# A helical minibinder against the strands of a DNA-binding protein

How do you hold on to a surface where charged side chains and aromatic rings sit side by side? Rings offer something to pack against, but charges are costly to bury without a partner. That is the problem posed by this largely β-stranded site on a single-stranded DNA-binding protein from Eubacteriales.

The target: MNKVILSGRLVADPETKYFNKDNGEESAVSRYTLAVQRIGKKEEHDSADFVRCVCFGVRASFCEKYLKKGMKMLVSGYLHTGSFKDKDGKTVYTTDVNVDEQEFAETKKKENESNYVPGEDLPFN

The starting design, a 64-residue minibinder: DKREDALFELIFRILSDYAKEGDEDAFDKAAEAVYEELKKRGLSSETFEELYQWFDALARFFFQ

Structure prediction before any mutation:
């Protein structure tokens, strides 16, 4: 069993690359990093784990269009481990999350209750 | 940039070619081919690692 569920904020805008499959169809791959607050000492300030996420296809296109630095996301998927040799031949071990599901982890509270009018078709901007 | 996009496309083609062969060691062969291609181009350490990380992500598309 390999499953990950995270809540965190994007460190920067996602990076997205597009490519053409052999059948001529376009697809995409996107990468972003989540800053996940650490469960730890109450007296420590601003500790975070930085978790790299990778997604493909329509999720990747969604990332490019809609995900931005600072957004809080709820992400589920599974761990992918890898390794590569750097320029000097040294082995570097990596871990990231293959994204299965991603959603916004917070409502737009900035456009919150002060803008909300009961019965309005569009309760906020 | 245009150079990174061109190298990304090269990585995609290498992966695609090895994946079509279907050998059980296709991933390892593709990884070595990509490493050798990137190494000979005189890239900065950051660029080298970024492109190789793109390879690792793309490999999941081909080898799931």
């Amino acid at each position: 069993m390999n499953k990950v569920i995270l809540s965190g904020r994007l460190v920067a805008d996602p990076e997205t690359k597009y490519f053409n499959k052999d059948n001529g169809e376009e697809s995409a791959v996107s990468r972003y990093t989540l800053a996940v607050q650490r469960i730890g000492k109450k007296e420590e300030h601003d500790s975070a784990d930085f978790v790299r996420c990778v997604c493909f296809g329509v999720r990747a296109s969604f990332c490019e269009k809609y995900l931005k630095k600072g957004m809080k996301m709820l992400v589920s998927g599974y761990l992918h481990t890898g390794s590569f040799k750097d320029k000097d031949g040294k082995t570097v071990y990596t871990t990231d999350v293959n994204v299965d599901e991603q959603e916004f982890a917070e409502t737009k509270k900035k456009e919150n209750e002060s803008n909300y009018v009961p019965g309005e078709d569009l309760p906020f901007n | 940039d245009k150079r990174e996009d061109a190298l990304f496309e090269l990585i995609f083609r290498i992966l695609s070619d090895y994946a079509k062969e279907g050998d059980e060691d296709a991933f390892d062969k593709a990884a070595e081919a990509v490493y050798e291609e990137l190494k000979k181009r005189g890239l900065s350490s950051e660029t080298f690692e970024e492109l190789y990380q793109w390879f690792d992500a793309l490999a999941r598309f081909f080898f799931q």

Every structure and binding change here comes from a computational model judging predicted interfaces, and none is measured.

The binder's third helix lies across the strands. Its first helix meets the target's K17, F19 and D22, while its second helix and the following loop reach K85 and K87. Each trial makes two substitutions in the best design so far, initially the starting design.

## The strand face and its edges

Trial 1 makes E50R and W54L, and the design is predicted to bind worse. Position 50 trades a salt bridge with the target's R31 for one with E15, keeping a backbone hydrogen bond to R31. The binder's W54 spreads over the target's E15, T16, K17, V29 and R31, whereas leucine covers only K17 and R31. The shrunken footprint is a plausible cost.

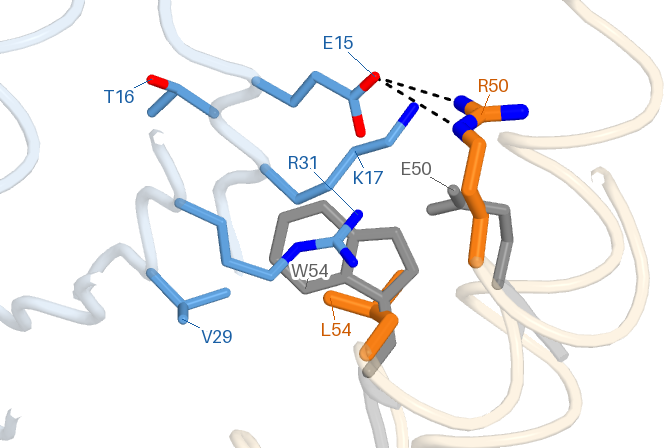
W54L and E50R near the target's E15, K17, V29 and R31, with old side chains gray, new ones orange and target residues blue. These views use one predicted model apiece and draw its polar contacts as dashes; some don't hold up in repeat predictions, and the text doesn't count them.

With Y35Q and Q53V, trial 2 has lower predicted affinity. Position 35 swaps packing on the target's K85 for a hydrogen bond to its backbone. Q53 hydrogen-bonds to the target's R31 and R52, but the short valine only rests on R31. New contacts elsewhere, with the target's S83 and F84, apparently do not compensate.

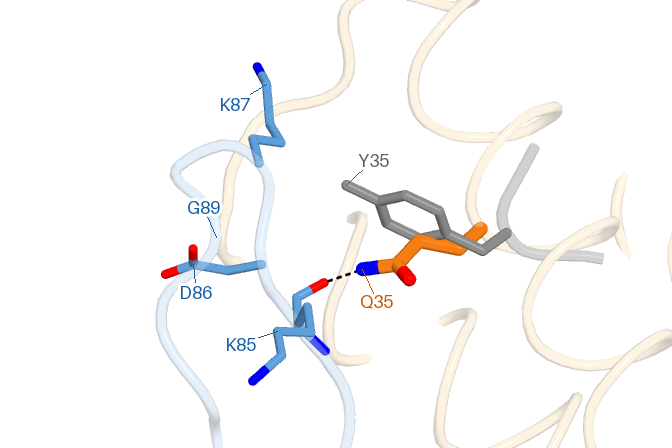
Y35Q beside the target's K85, D86, K87 and G89.

Trial 3 pairs Y35L with L58D and is far less likely to bind, by the model. No reliable pose emerges, so we can reason only from the old contacts. Y35 lies against the target's K85, and L58 against F19. Putting a carboxylate beside that nonpolar ring is probably expensive.

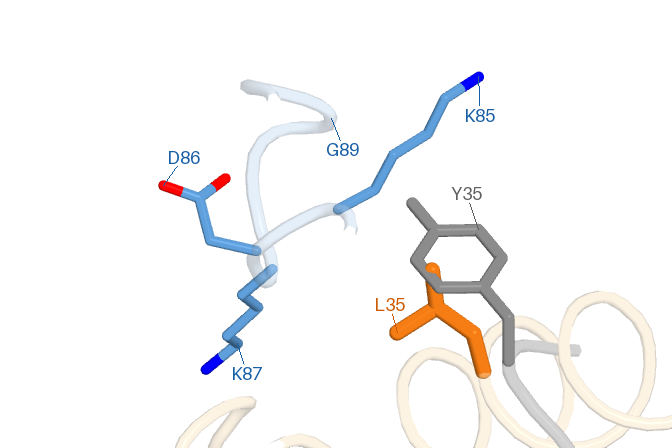
Y35L, laid onto the earlier design's pose, near the target's K85 and K87.

Trial 4, E49R with R60N, is predicted to bind more weakly. E49 packs on the target's F84, while arginine there finds no lasting partner. R60 lies along the target's V54, F56 and H80, forms a salt bridge with D96 and hydrogen-bonds to N98. Asparagine keeps some of this, but loses V54 and the salt bridge.

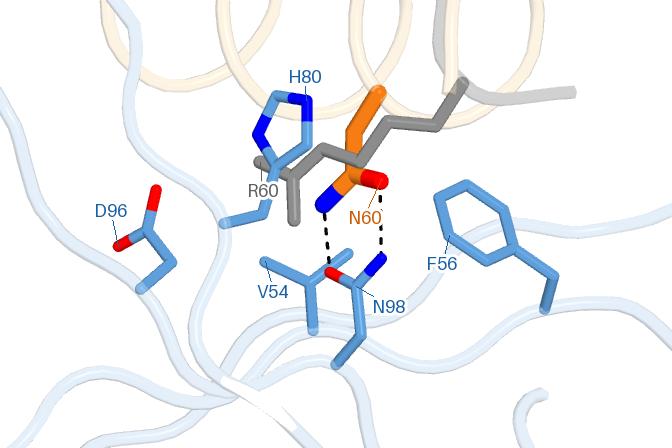
R60N among the target's V54, F56, H80, D96 and N98.

In trial 5, S44T and L58Y give a design that is inferior by the score. Threonine in the loop merely grazes the target's K87. Tyrosine still meets F19, but the binder's F8 loses its packing on F19 and V29, and Q53 its bond to the target's R52. The bulkier ring may crowd its neighbours.

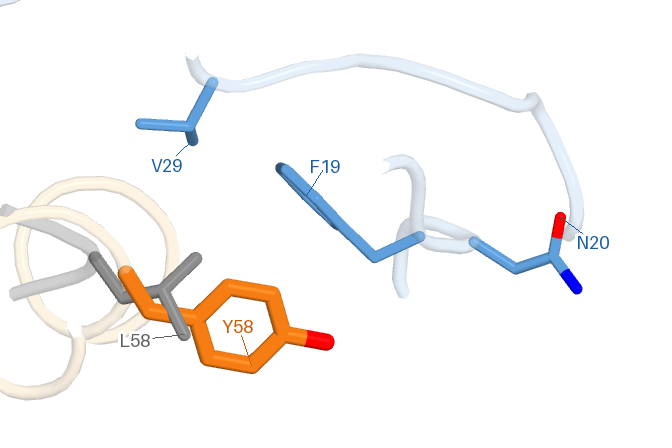
L58Y beside the target's F19, N20 and V29.

Y52H and A57L come in trial 6, and predicted affinity is lower. Histidine keeps the tyrosine's contact with the target's F84. Leucine packs on the target's V29, R31 and V54, where alanine only brushes the surface, but the binder's R60 loses V54. Filling this space may simply displace a useful neighbour.

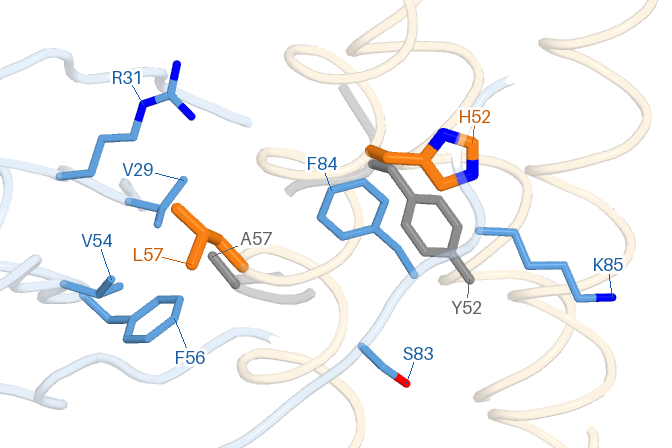
A57L and Y52H with the target's V29, R31, V54 and F84.

Trial 7 combines L43I and Y52S and is predicted to bind far worse, with no dependable pose. L43 bonds to the target's K87 through the backbone, which isoleucine could in principle also do. Serine, however, has little of the surface that tyrosine sets against the target's F84, making it the likelier culprit.

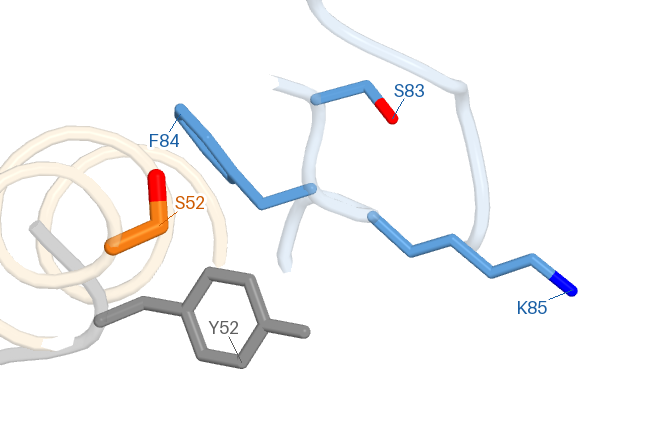
Y52S, laid onto the earlier design's pose, near the target's S83, F84 and K85.

After E50V and D56L in trial 8, the design is much less likely to bind, by the model, which cannot place it with confidence. Valine cannot form E50's salt bridge with the target's R31, nor leucine D56's hydrogen bond to H80. Both acids sit near like charges, the target's E15 and D96, yet their polar partnerships may outweigh that repulsion.

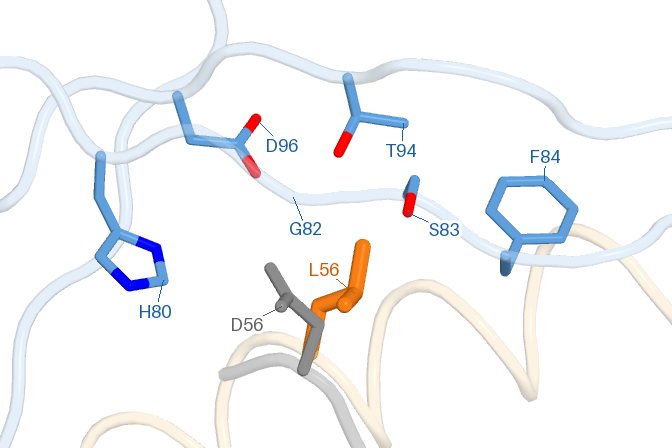
D56L near the target's H80, T94 and D96.

## The first helix and the central strands

Trial 9 introduces F8L and L43Y and is predicted to bind more weakly. F8 spans the target's K17, F19 and V29, while leucine reaches only K17. Position 43 loses its backbone bond to the target's K87. Despite new hydrogen bonds to the backbone of the target's S83 and D86, these losses seem to dominate.

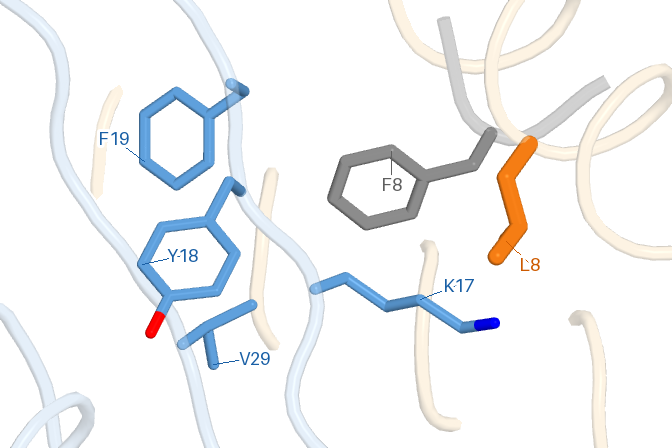
F8L beside the target's K17, F19 and V29.

Trial 10, F12P with R60N, is inferior by the score. Proline keeps contact with the target's F19 but loses N20, and it tends to distort a helix. Asparagine again gives up the target's V54 and D96. R60N has now accompanied a decline with two different partners, which casts suspicion on it without isolating it.

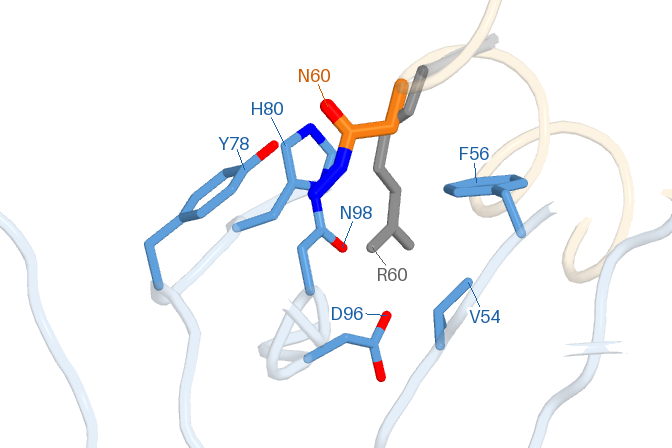
R60N with the target's V54, F56, H80, D96 and N98.

Trial 11 makes E9K and Q53L, and the design is predicted to bind far more tightly. Position 9 has no stable contact with the target before or after. At 53, hydrogen bonds to the target's R31 and R52 give way to packing on both. Arginine has a hydrocarbon stem and a flat face, and leucine may cover these where the valine of trial 2 falls short.

Meanwhile, the binder's E49 gains a salt bridge with the target's R52 and no longer sits close to D86, and Y35 and Y52 gain hydrogen bonds to the target's backbone. The contacts point toward Q53L, but E9K could contribute through overall charge or helix stability. Both are carried forward in the new best design so far.

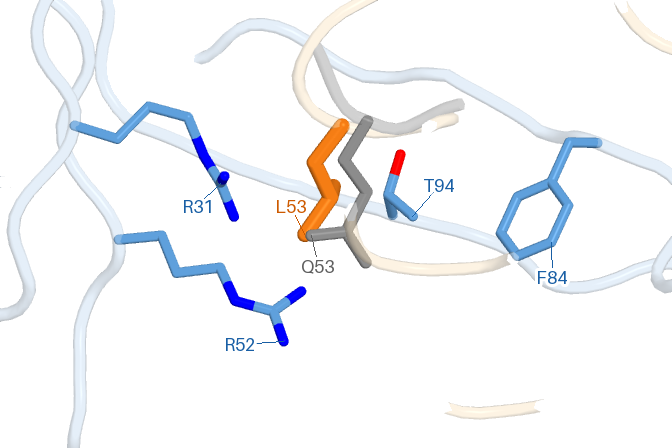
Q53L with the target's R31, R52, F84 and T94.

## Around the target's F84

S16R and F48Y, in trial 12, leave predicted affinity about the same. Position 16 only skims the target's D22 either way. Tyrosine preserves the phenylalanine's packing on the target's F84, D86 and K87 and adds a bond to the K85 backbone, while the binder's Y35 loses its bond to D86. The exchange may cancel out, and neither substitution is kept.

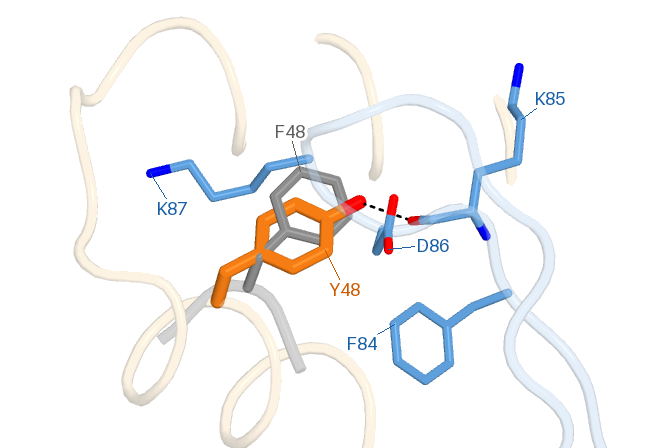
F48Y beside the target's F84, K85, D86 and K87.

With Y52M and L58M, trial 13 is predicted to bind better. Methionine at 52 keeps the target's F84 but gives up S83 and T94, while methionine at 58 adds V29 to F19. The binder's L53 now reaches F84, and A57 settles on the target's V54. Some polar contacts go, including E49's new salt bridge. Flexible nonpolar side chains may let the helix seat more closely, though neither substitution can take the credit alone. Both join the best design so far.

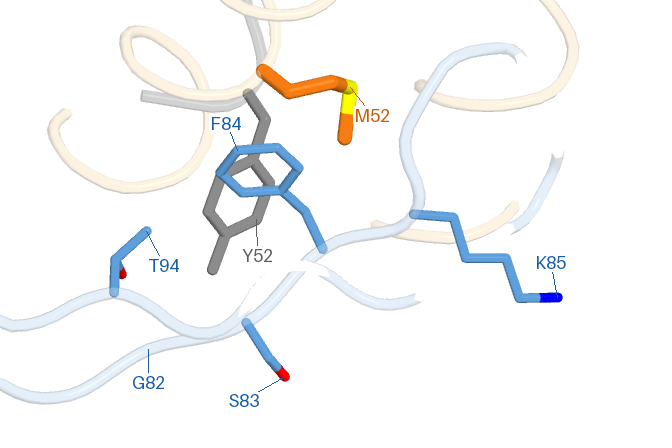
Y52M near the target's S83, F84 and T94.

## The third helix and the polar patch at the target's D96

Trial 14 joins F48Y to R60E and is less likely to bind, by the model. Tyrosine again bonds to the backbone of the target's K85. Glutamate hydrogen-bonds to the target's Y78 and N98, but loses V54 and the D96 salt bridge. Since F48Y appears tolerated in trial 12, the charge reversal is the more probable cause.

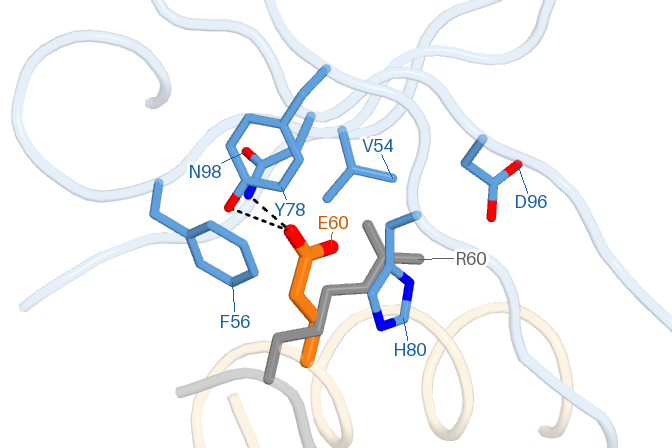
R60E among the target's V54, F56, Y78, H80, D96 and N98.

For trial 15, F48L with D56Q, predicted affinity is much lower. Leucine loses the ring's hold on the target's D86 and K87. Glutamine removes a like charge near the target's D96 but only brushes the neighbouring strands. Even the binder's distant E4 loses the target's K17, suggesting that the whole binder shifts.

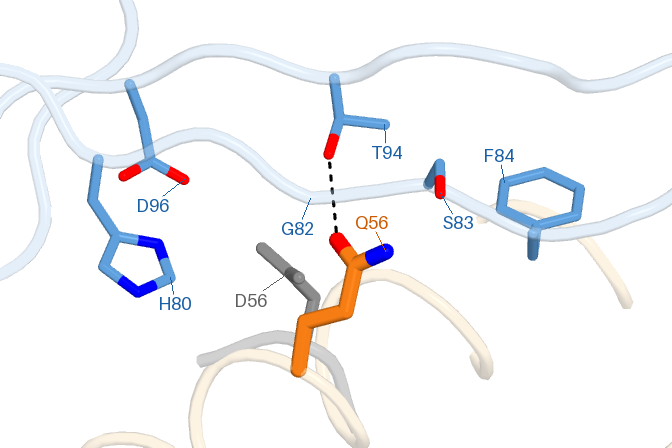
D56Q near the target's G82, S83, F84, T94 and D96.

Trial 16 makes S45Q and R60F and is predicted to bind worse. Position 45 stays at the fringe, by the target's K87. Phenylalanine packs on the target's F56, Y78, H80 and N98, but loses V54 and all of arginine's polar bonds. Packing alone seems a poor replacement here.

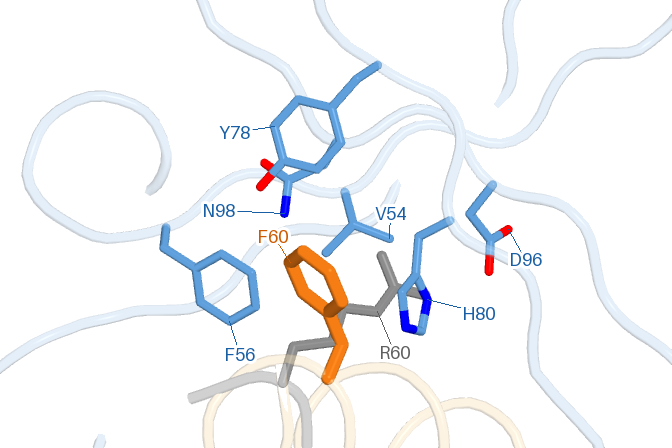
R60F with the target's F56, Y78, H80, D96 and N98.

With E49S and A57N, trial 17 is far inferior by the score and yields no trustworthy pose. Serine probably cannot match E49's reach to the target's F84, and asparagine puts a larger, polar group where alanine fits against the target's V54. Either could be responsible.

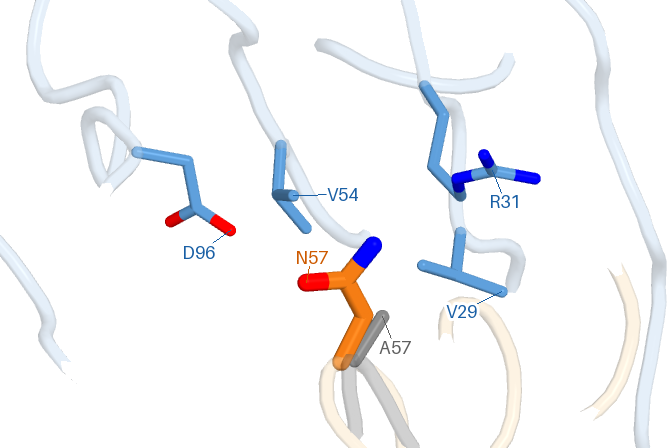
A57N, laid onto the earlier design's pose, near the target's V29, R31, V54 and D96.

## The whole interface

The best design overall comes from trial 13 and carries E9K, Y52M, Q53L and L58M. It is predicted to bind far better than the starting design, with a confidently modelled interface.

Its sequence: DKREDALFKLIFRILSDYAKEGDEDAFDKAAEAVYEELKKRGLSSETFEELMLWFDAMARFFFQ

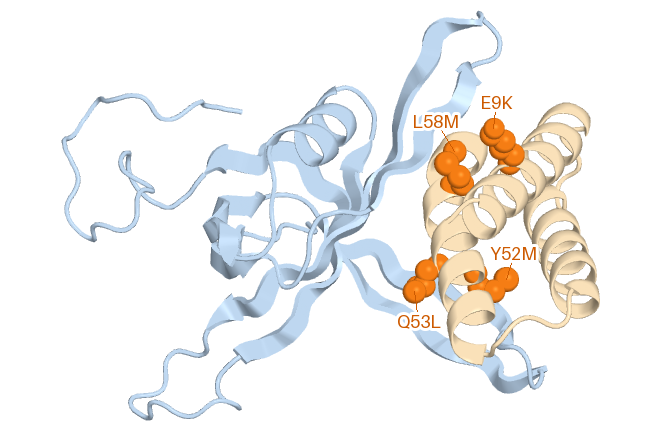
The final complex, with the target pale blue, the binder pale orange and the side chains that differ from the start as orange spheres.

So what does this target want? Because substitutions come in pairs, each preference is an inference. The predictions favor a nonpolar face on the binder's third helix: leucine at 53 over the target's R31 and R52, methionine at 52 against F84, methionine at 58 against F19 and V29, and a small alanine at 57. They favor broad rings at the binder's 8 and 54, over the target's K17 and V29, and at 35 and 48, along K85 to K87.

They also favor keeping particular charges. Arginine at the binder's 60 both packs and pairs with the target's D96, and every replacement tried accompanies weaker predicted binding. The acids at 49, 50 and 56 appear worth keeping, even with like charges nearby.

The changes to avoid, by these predictions, are trimming those rings, putting a very small side chain at 52, enlarging 57, placing a charge or a bulky ring at 58, and giving up the positive charge at 60.